# A nanobody against a Streptomyces PASTA domain-containing protein

The surface covered by this nanobody consisted of one face of a helix and a nearby proline-rich stretch of strand and loop, on a PASTA domain-containing protein from Streptomyces. All structures and outcomes here were computed, so each verdict reflects a model's prediction and no laboratory measurement.

Target sequence: MSDSHFTTTVPAPPDSDPFWGSPPHGQVKEWLQGNGIDLRIPRRDITVTGPPGDRTIQYTGFVLAADGHIQSDASGEPLTEKRAAPCLVEPPAAVTKEAA

Starting nanobody: QVQLQESGGGLVQPGGSLRLSCAASGLTSIYYFMSWYRQAPGKERELVATTGSSGSFTQYADSVKGRFTISRDNAKNTVSLQMNSLKPEDTAVYYCNLKMRVGGRVYSYWGQGTQVTVSS

Co-folded model of the target and the binder:
């Protein structure tokens, strides 16, 4: 039995792309915030998995120090960790993609 | 404690309109989703429409797209559902729902429901 798994990815086009600041971008921002996700995240790693009514948002978050600044790893890059959050409502059309 | 109160249900003829409202009180977060669900006799409760706390995010069930509009009154934490071109198939108890995630916890609150009946 093949394992069918719904997966969709939040768009992360180059900074010059007109997506940024557009109405679809606003829908994605509100959806993330409603699910309790801080917008200070590397958005290119955000995926939604699982069946309707039981979906999970999987994402990479920045590791914050006690004073709230983003910590760095040994190479000077932002320190990150993988996180998951329950998906409270279906993602907006801007994050939907066809199954591969 | 979050409390939700629906209003605006009633009896209407096919092709008619109704406007439902849901007032939320006791909110502890500015980021949340408010939704309308409906349940007809003998059927499972189904999602009708959802909006976020600012109204930038909206979603509709396919069966109501183009006929129903969800909107917000941000000053009063109230969501409304404008229902146009009503059909007998829209007959159901309509429930308001609020979901939020605060401190890693998920909260889901339900109203008591308001009856909508579409019949000649």
């Amino acid at each position: 039995m093949s394992d069918s798994h719904f997966t969709t990815t939040v768009p992360a086009p180059p900074d010059s792309d007109p997506f940024w600041g557009s109405p679809p971008h606003g829908q994605v921002k509100e959806w993330l915030q409603g699910n309790g996700i801080d917008l200070r995240i590397p958005r290119r790693d955000i995926t939604v998995t699982g069946p309707p009514g039981d979906r999970t948002i999987q994402y990479t978050g920045f590791v914050l120090a006690a004073d709230g600044h983003i910590q760095s790893d040994a190479s000077g890059e932002p320190l990150t960790e993988k996180r998951a959050a329950p998906c409270l409502v279906e993602p907006p059309a801007a994050v939907t993609k066809e199954a591969a | 404690q979050v409390q939700l109160q629906e209003s605006g249900g009633g009896l209407v003829q096919p092709g008619g309109s109704l406007r439902l409202s849901c007032a939320a009180s006791g909110l502890t977060s500015i980021y949340y989703f408010m939704s309308w669900y409906r349940q007809a006799p003998g059927k499972e409760r189904e999602l009708v429409a959802t909006t976020g706390s600012s109204g930038s995010f909206t979603q509709y069930a396919d069966s109501v797209k183009g006929r129903f509009t969800i909107s917000r009154d941000n000053a009063k934490n109230t969501v409304s559902l404008q229902m146009n071109s009503l059909k007998p198939e829209d007959t159901a108890v309509y429930y308001c729902n609020l979901k939020m995630r605060v401190g890693g916890r998920v909260y889901s609150y339900w109203g008591q429901g308001t009856q909508v009946t579409v019949s000649s």

Numbering is sequential along each chain, without an antibody scheme. The target's helix presented residues from Gly26 to Asn35, and its strand and loop residues from Pro86 to Ala93. Every substitution was made in the nanobody, on the best design so far.

## CDR1 and CDR2 across the helix and loop

The first variant was Phe33→Glu/Ser56→Leu/Gln59→Tyr. In CDR1, Phe33 had rested against the target's Trp31, Gly34, Asn35, Leu88 and Val89. In CDR2, Ser56 had hydrogen-bonded through backbone to target Glu30, and Gln59 to the backbone of Glu90 and Pro91. The prediction flagged this variant as probably far looser than the starting design. No reliable pose emerged. Burying a charge in the greasy site of Phe33 was a plausible cause, though not an isolated one.

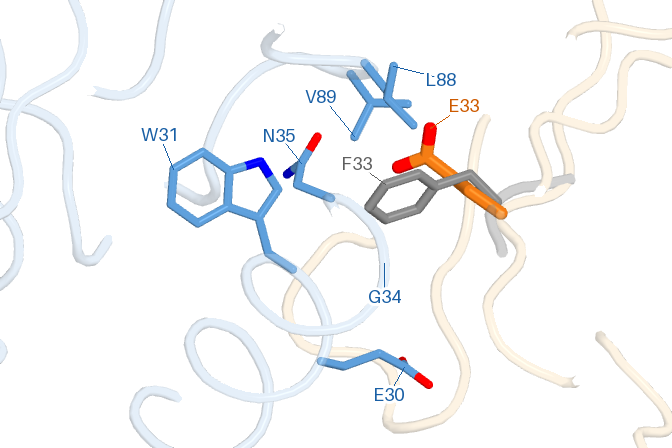
Phe33→Glu overlaid on the earlier pose near target Trp31, Leu88 and Val89, with the old side chain gray, the new one orange and target residues blue. The close-ups each come from a single predicted structure, whose polar contacts are dashed; the description keeps to bonds found in a majority of the models.

Ser54→Glu/Gly55→Leu/Ser56→Asn altered the CDR2 turn, where both serines had hydrogen-bonded to target Glu30 and the glycine had grazed it. Predicted affinity sank far below that of the starting design. The model could not place the nanobody with confidence; charge repulsion from Glu30 or crowding of the turn may have been responsible.

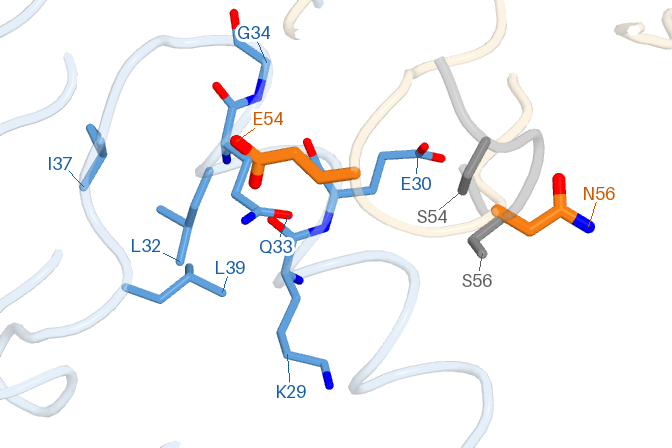
Ser54→Glu and Ser56→Asn overlaid on the earlier pose near target Lys29, Glu30 and Gln33.

Gln59→Asp changed only the residue that bonded to the backbone of target Glu90 and Pro91. There was reason to expect much weaker binding. The pose became uncertain, perhaps because aspartate is shorter, cannot donate hydrogen bonds as an amide does, and brought negative charge near Glu90.

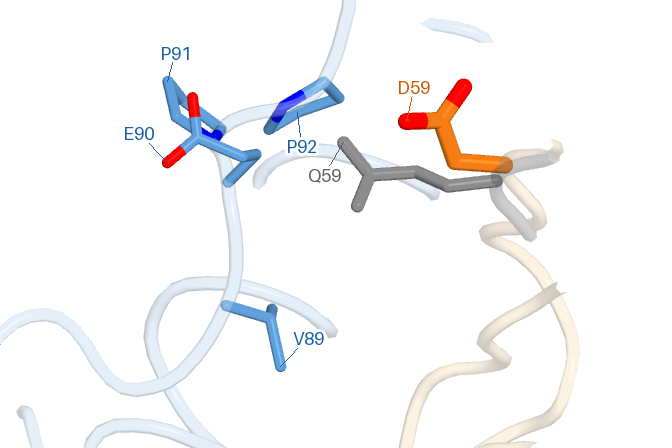
Gln59→Asp overlaid on the earlier pose beside target Glu90, Pro91 and Pro92.

## The CDR3 loop and the CDR2 turn

Val102→Glu replaced a CDR3 residue with no steady target contact. It was flagged as probably indistinguishable from the starting design in predicted binding, and was not kept. The glutamate made no lasting contact either, which likely explained why its charge was tolerated.

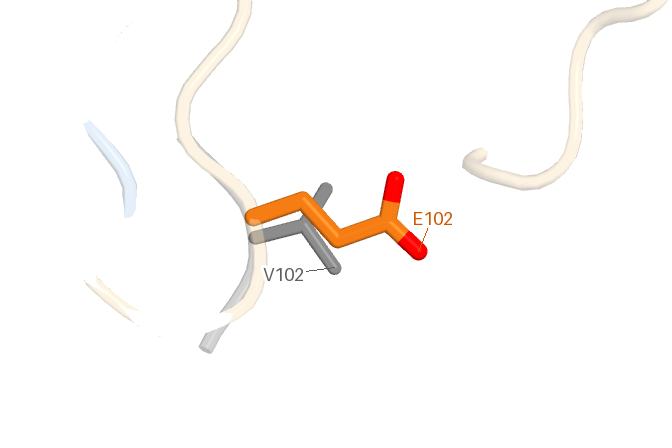
Val102→Glu, with no target residue near enough to draw.

Ser53→Glu replaced a serine that had made a backbone hydrogen bond to target Glu30. The variant's computed affinity fell far below that of the starting design. No dependable pose was found. Even a backbone bond depends on the side chain fitting, and this one was probably too large, too acidic or both.

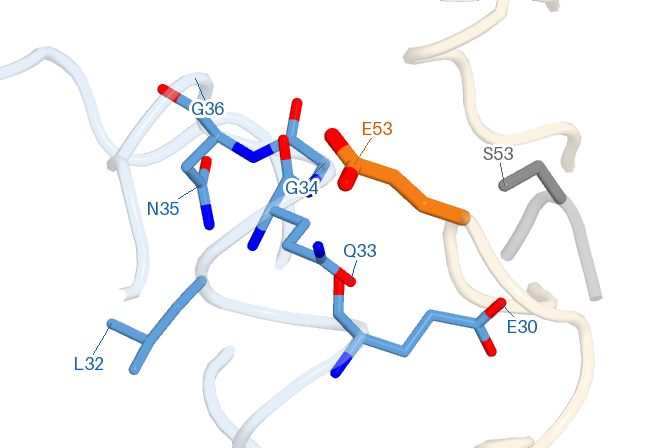
Ser53→Glu overlaid on the earlier pose near target Glu30, Gln33 and Gly34.

## Aromatic residues and their neighbors

Next came Phe57→Tyr/Thr58→Ile/Val106→Ala. Phe57 had lain against target Glu30, Trp31, Val89 and Pro92, with a backbone bond to Glu30. Thr58 had lacked steady contacts, and Val106 had touched Pro86 and Leu88. Stronger binding was expected, and this became the best design so far.

Tyr57 preserved the ring's contacts and added a hydrogen bond to the backbone of Glu90, while Ile58 brushed Gln27 and Ala106 only grazed Leu88. The nanobody's Gln59 gained a bond to the backbone of Ala93, although packing on target Asn35, Ala85 and Glu90 was reduced. The added hydroxyl was an attractive explanation, but the three substitutions were not separated.

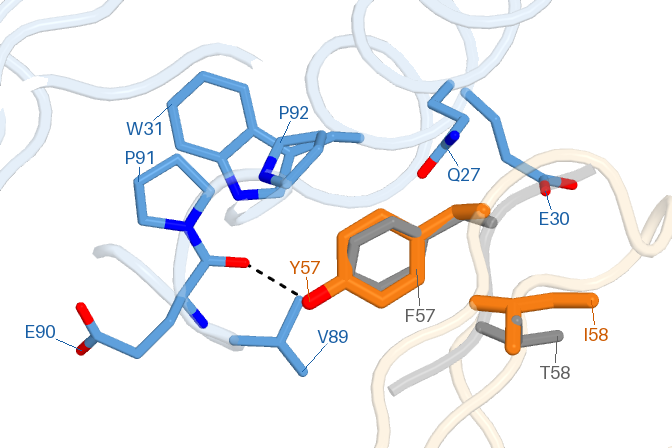
Phe57→Tyr and Thr58→Ile near target Gln27, Trp31, Glu90 and Pro92.

Phe33→Ile replaced the ring that now sat against target Trp31, Gly34, Leu88 and Val89. The prediction marked it as much looser than the best design so far. It yielded no trustworthy pose, suggesting that hydrophobicity alone was insufficient and that the site needed the ring's breadth and flatness.

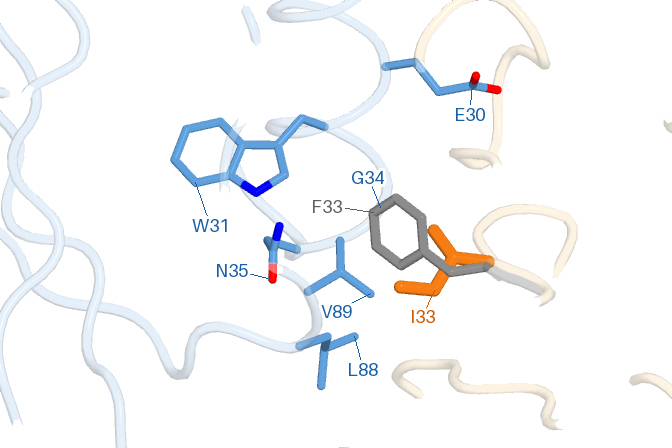
Phe33→Ile overlaid on the earlier pose among target Trp31, Gly34, Leu88 and Val89.

In Gly52→Asp/Gly55→Ala/Arg101→Tyr, both glycines had lightly touched target Glu30, while Arg101 had bonded to the backbone of Asn35 and leaned on Asn35 and Pro86. Modelled affinity dropped far below that of the best design so far. The pose was unresolved. Glycine permits tight turns and close approaches, so losing two may have mattered, but the tyrosine could also have contributed.

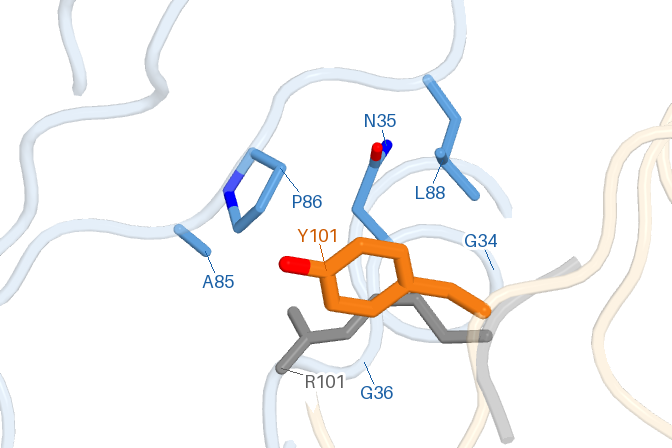
Arg101→Tyr overlaid on the earlier pose near target Asn35, Pro86 and Leu88.

Ser56→Gly/Tyr57→Phe/Met100→Leu changed a serine lying against target Glu30, the tyrosine bonded to the Glu90 backbone, and a methionine that skimmed Leu88. There was reason to expect weaker binding than with the best design so far. Gly56 kept its backbone bond but no longer packed on Glu30, and Leu100 still only skimmed Leu88. The bonds to target Glu90 from position 57 and to Ala93 from Gln59 disappeared, apparently outweighing gains elsewhere. This was consistent with a useful Tyr57 hydroxyl, without proving it.

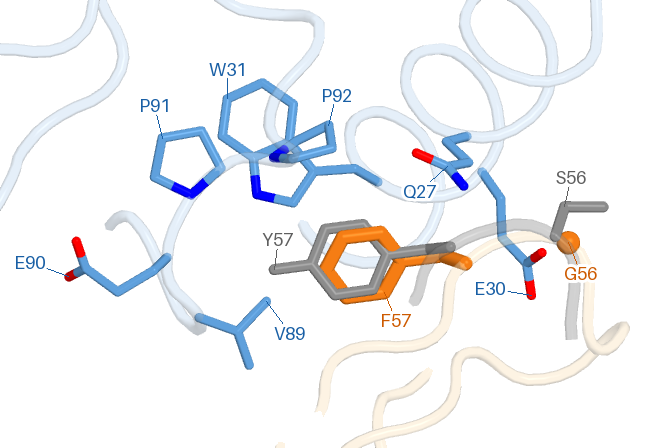
Tyr57→Phe and Ser56→Gly near target Glu30, Trp31 and Glu90.

## Around the target's Glu30 and Trp31

Ser53→Glu/Ser54→Arg/Gly55→Asp put charges in place of two serines bonded to target Glu30 and the glycine beside it. The model flagged this as probably far looser than the best design so far. No convincing pose remained. Arginine might pair with Glu30 in principle, but Ser53→Glu had already been very costly alone and could have masked any benefit.

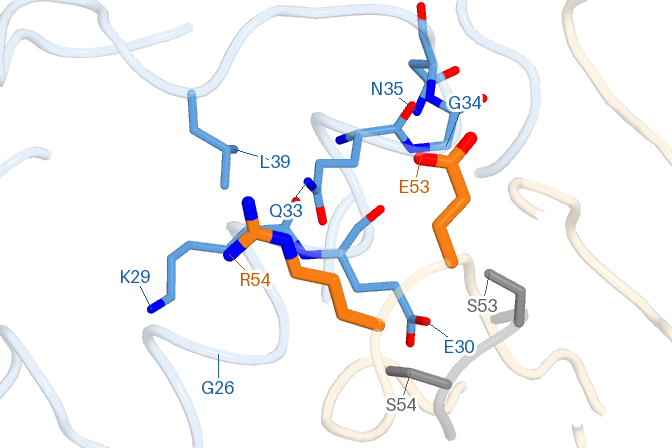
Ser54→Arg and Ser53→Glu overlaid on the earlier pose near target Lys29, Glu30 and Gln33.

Phe33→Val/Ser53→Asn/Met100→Tyr replaced the ring against target Trp31, a serine bonded to Glu30 and the methionine near Leu88. Predicted affinity lay far beneath that of the best design so far. The placement was uncertain. Since isoleucine had not sufficed at position 33, the still smaller valine was a likely contributor.

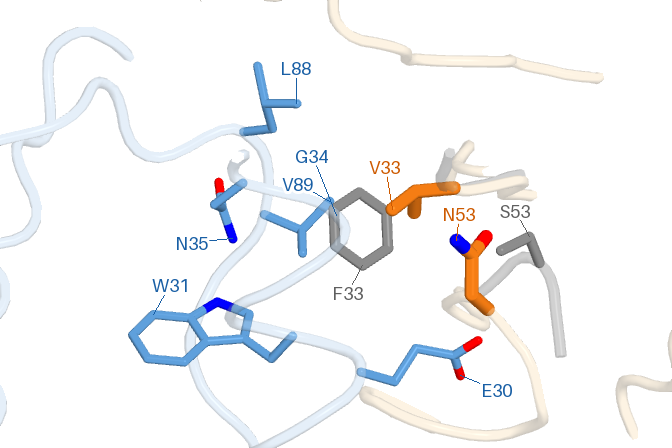
Phe33→Val and Ser53→Asn overlaid on the earlier pose near target Glu30, Trp31 and Val89.

Phe33→Ile/Ser54→Met/Arg101→Lys removed the same ring, a hydroxyl bonded to target Glu30 and the arginine at Asn35. Much weaker binding was expected. The model settled on no pose, and because Phe33→Ile had done this alone, little could be learned about its companions.

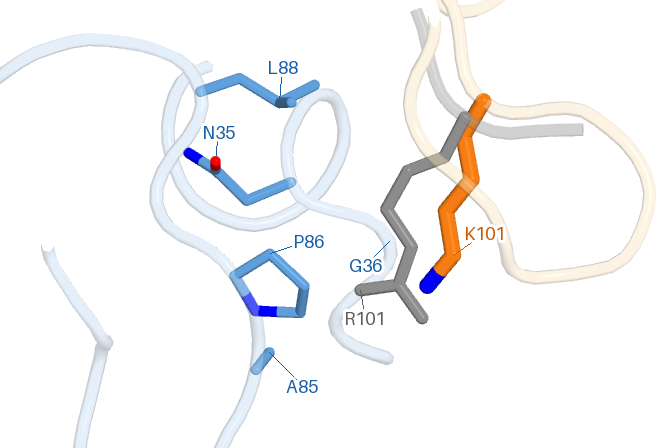
Arg101→Lys overlaid on the earlier pose near target Asn35 and Pro86.

In Ser54→Lys/Gly55→Val/Gln59→Phe, the serine and glycine had adjoined target Glu30, and Gln59 had touched Pro92 and bonded to the backbone of Ala93. The prediction pointed to far looser binding than with the best design so far. Again the pose was undetermined. Lysine's complementary charge did not rescue a variant that probably crowded the turn and also lacked the glutamine's amide.

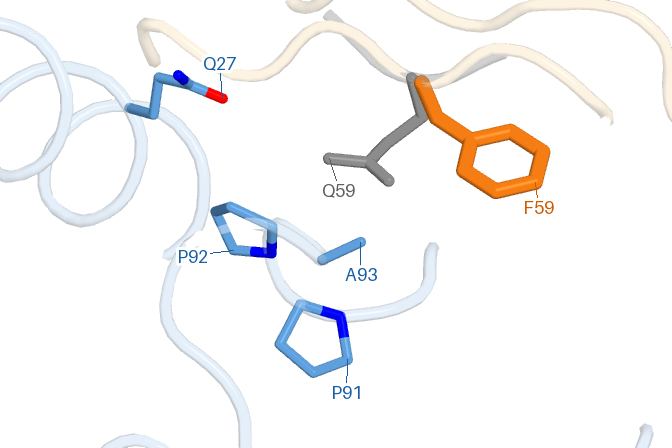
Gln59→Phe overlaid on the earlier pose near target Pro91, Pro92 and Ala93.

## The two ends of the helix

Ser29→Ala/Ser56→Ile/Met100→Tyr changed a CDR1 serine without steady contacts, the serine lying on target Glu30 and the methionine grazing Leu88. Computed affinity rose above that of the best design so far, and all three substitutions were carried forward.

Ile56 retained the backbone bond to Glu30 and reached Gly26 and Gln27 at the start of the helix. Ala29 stayed clear of the target, and Tyr100 lightly touched Gly34 and Leu88. The nanobody's Phe33 regained contact with Asn35, while Gln59 lost its bond to Ala93. Wider coverage of the helix plausibly helped, although isoleucine was never tested alone.

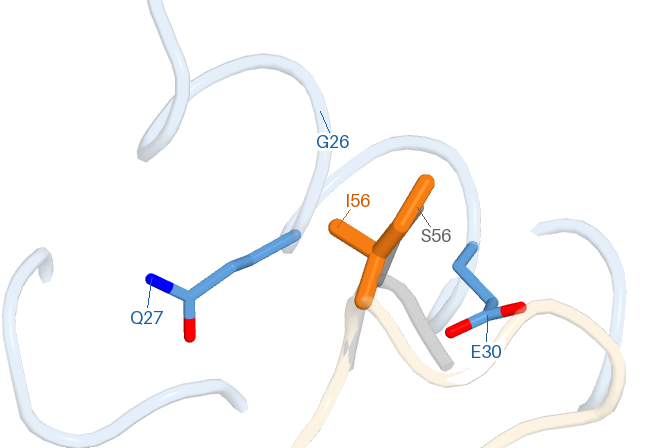
Ser56→Ile beside target Gly26, Gln27 and Glu30.

Arg101→Ala trimmed the side chain that had bonded to the backbone of target Asn35 and rested on Asn35 and Pro86. There was reason to expect stronger binding, and this became the best design so far. Ala101 still touched Asn35 without the hydrogen bond, and the nanobody's Ala106 now packed against Pro86. The arginine's bond may not have repaid the cost of confining a long, charged side chain, and its removal perhaps let CDR3 settle closer.

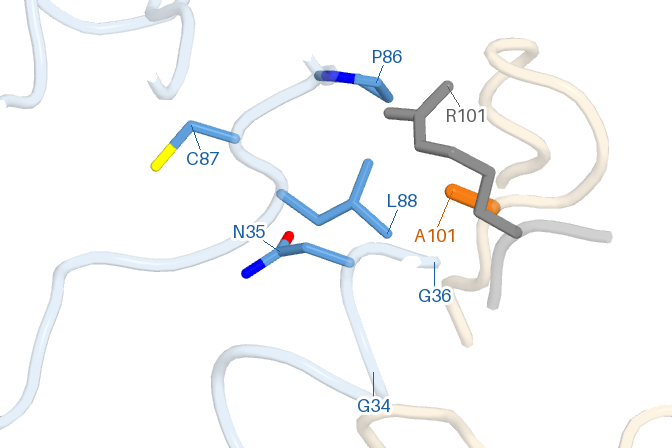
Arg101→Ala near target Asn35, Pro86 and Leu88.

## CDR2 and the flanking loops

Gly52→Tyr/Gly55→Pro/Ala106→Pro replaced the two glycines near target Glu30 and the alanine on Pro86. The variant was flagged as far looser in predicted binding than the best design so far. The nanobody adopted a different pose, with Tyr52 bonded to target Arg83, Pro55 against Leu64 and Pro106 against Gln58. Added bulk and rigidity probably made the original fit unfavorable.

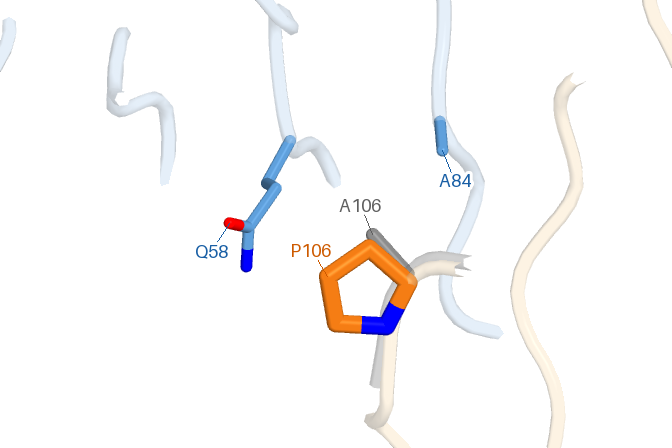
Ala106→Pro near target Gln58 and Ala84, with the old binder overlaid on the new pose.

In Tyr31→Thr/Phe33→Tyr/Ser54→Asp, Tyr31 had packed and hydrogen-bonded against target Gln33, Phe33 had bridged helix and loop, and Ser54 had bonded to Glu30. Modelled affinity sank far below that of the best design so far. Thr31 still contacted Gln33, now bonding to its backbone, and Tyr33 added bonds to Trp31 and Asn35. Asp54, however, placed a negative charge close to Glu30. That repulsion, possibly with the cost of burying the new hydroxyl, seemed to outweigh the extra bonds.

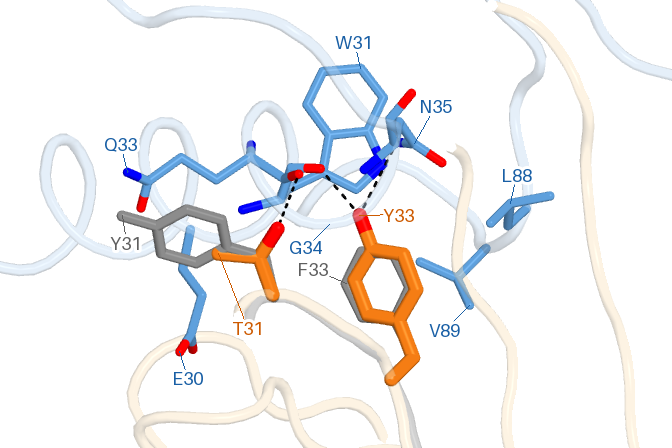
Phe33→Tyr and Tyr31→Thr near target Trp31, Gln33 and Asn35.

Gly52→Tyr/Tyr57→Phe/Lys99→Asn changed a glycine close to target Glu30, the tyrosine bonded to Glu90 and a CDR3 lysine lying on Leu88. Binding was expected to be much weaker. No reliable pose was obtained. Phe57 had been compatible with the pose before, so suspicion fell on crowding at position 52 or lost packing at 99.

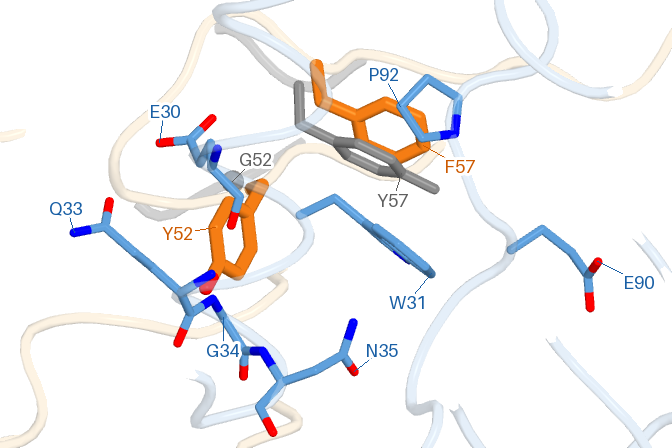
Tyr57→Phe and Gly52→Tyr overlaid on the earlier pose near target Glu30, Trp31 and Glu90.

Ser54→Thr/Tyr57→Lys/Tyr100→Met replaced the serine bonded to target Glu30, the ring against Trp31, Val89 and Pro92, and the tyrosine brushing Gly34 and Leu88. The prediction marked it as far looser than the best design so far. Thr54 kept the bonds to Glu30 and Met100 the light contacts, but Lys57 merely grazed Gln27. The pose shifted and Ile56 lost its backbone bond to Glu30, most plausibly because the ring's support was gone.

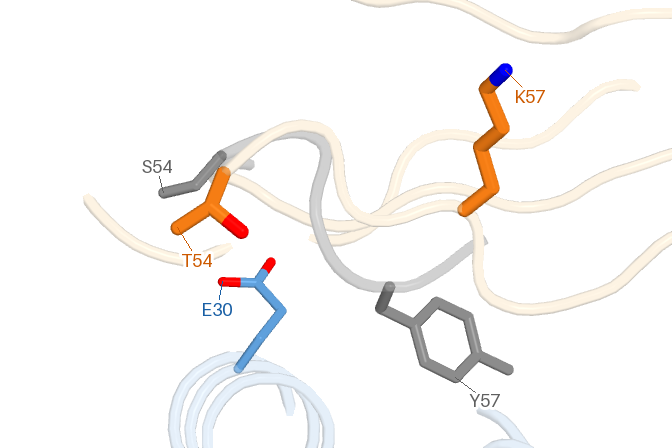
Tyr57→Lys and Ser54→Thr near target Glu30, with the old binder overlaid on the new pose.

## The interface as a whole

The best design overall carried Ser29→Ala/Ser56→Ile/Phe57→Tyr/Thr58→Ile/Met100→Tyr/Arg101→Ala/Val106→Ala. It was predicted to bind far better than the start, with a confidently modelled interface.

Final nanobody: QVQLQESGGGLVQPGGSLRLSCAASGLTAIYYFMSWYRQAPGKERELVATTGSSGIYIQYADSVKGRFTISRDNAKNTVSLQMNSLKPEDTAVYYCNLKYAVGGRAYSYWGQGTQVTVSS

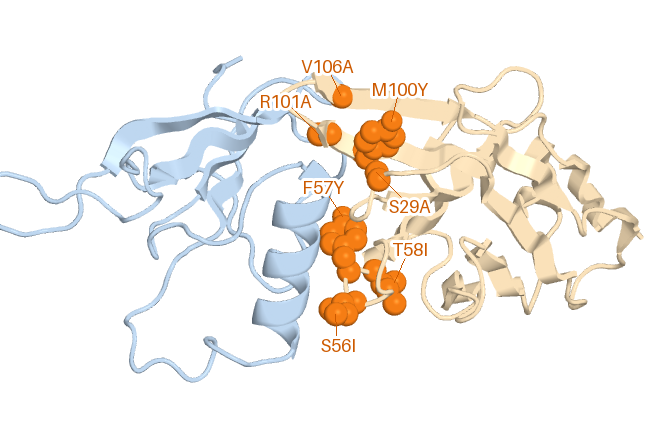
The final complex, with the target pale blue, the nanobody pale orange and side chains that differ from the start as orange spheres.

The predictions favored two aromatic anchors bridging the target's helix and loop around Trp31 and Val89: phenylalanine at nanobody position 33 and, probably best, tyrosine at 57. They also favored a compact, uncharged CDR2 turn around target Glu30, with glycines at 52 and 55 and serines at 53 and 54, although only position 53 was tested alone. Glutamine at 59 suited the backbone of the target's loop, while Tyr31 on Gln33 and Lys99 on Leu88 persisted as supporting contacts.

At the edges, alanine was preferred to arginine at 101, and isoleucine at 56 and alanine at 106 belonged to improved combinations. The features to avoid, according to the predictions, were acidic residues near the target's Glu30 or Glu90, bulky residues within the CDR2 turn, and the loss of either aromatic anchor.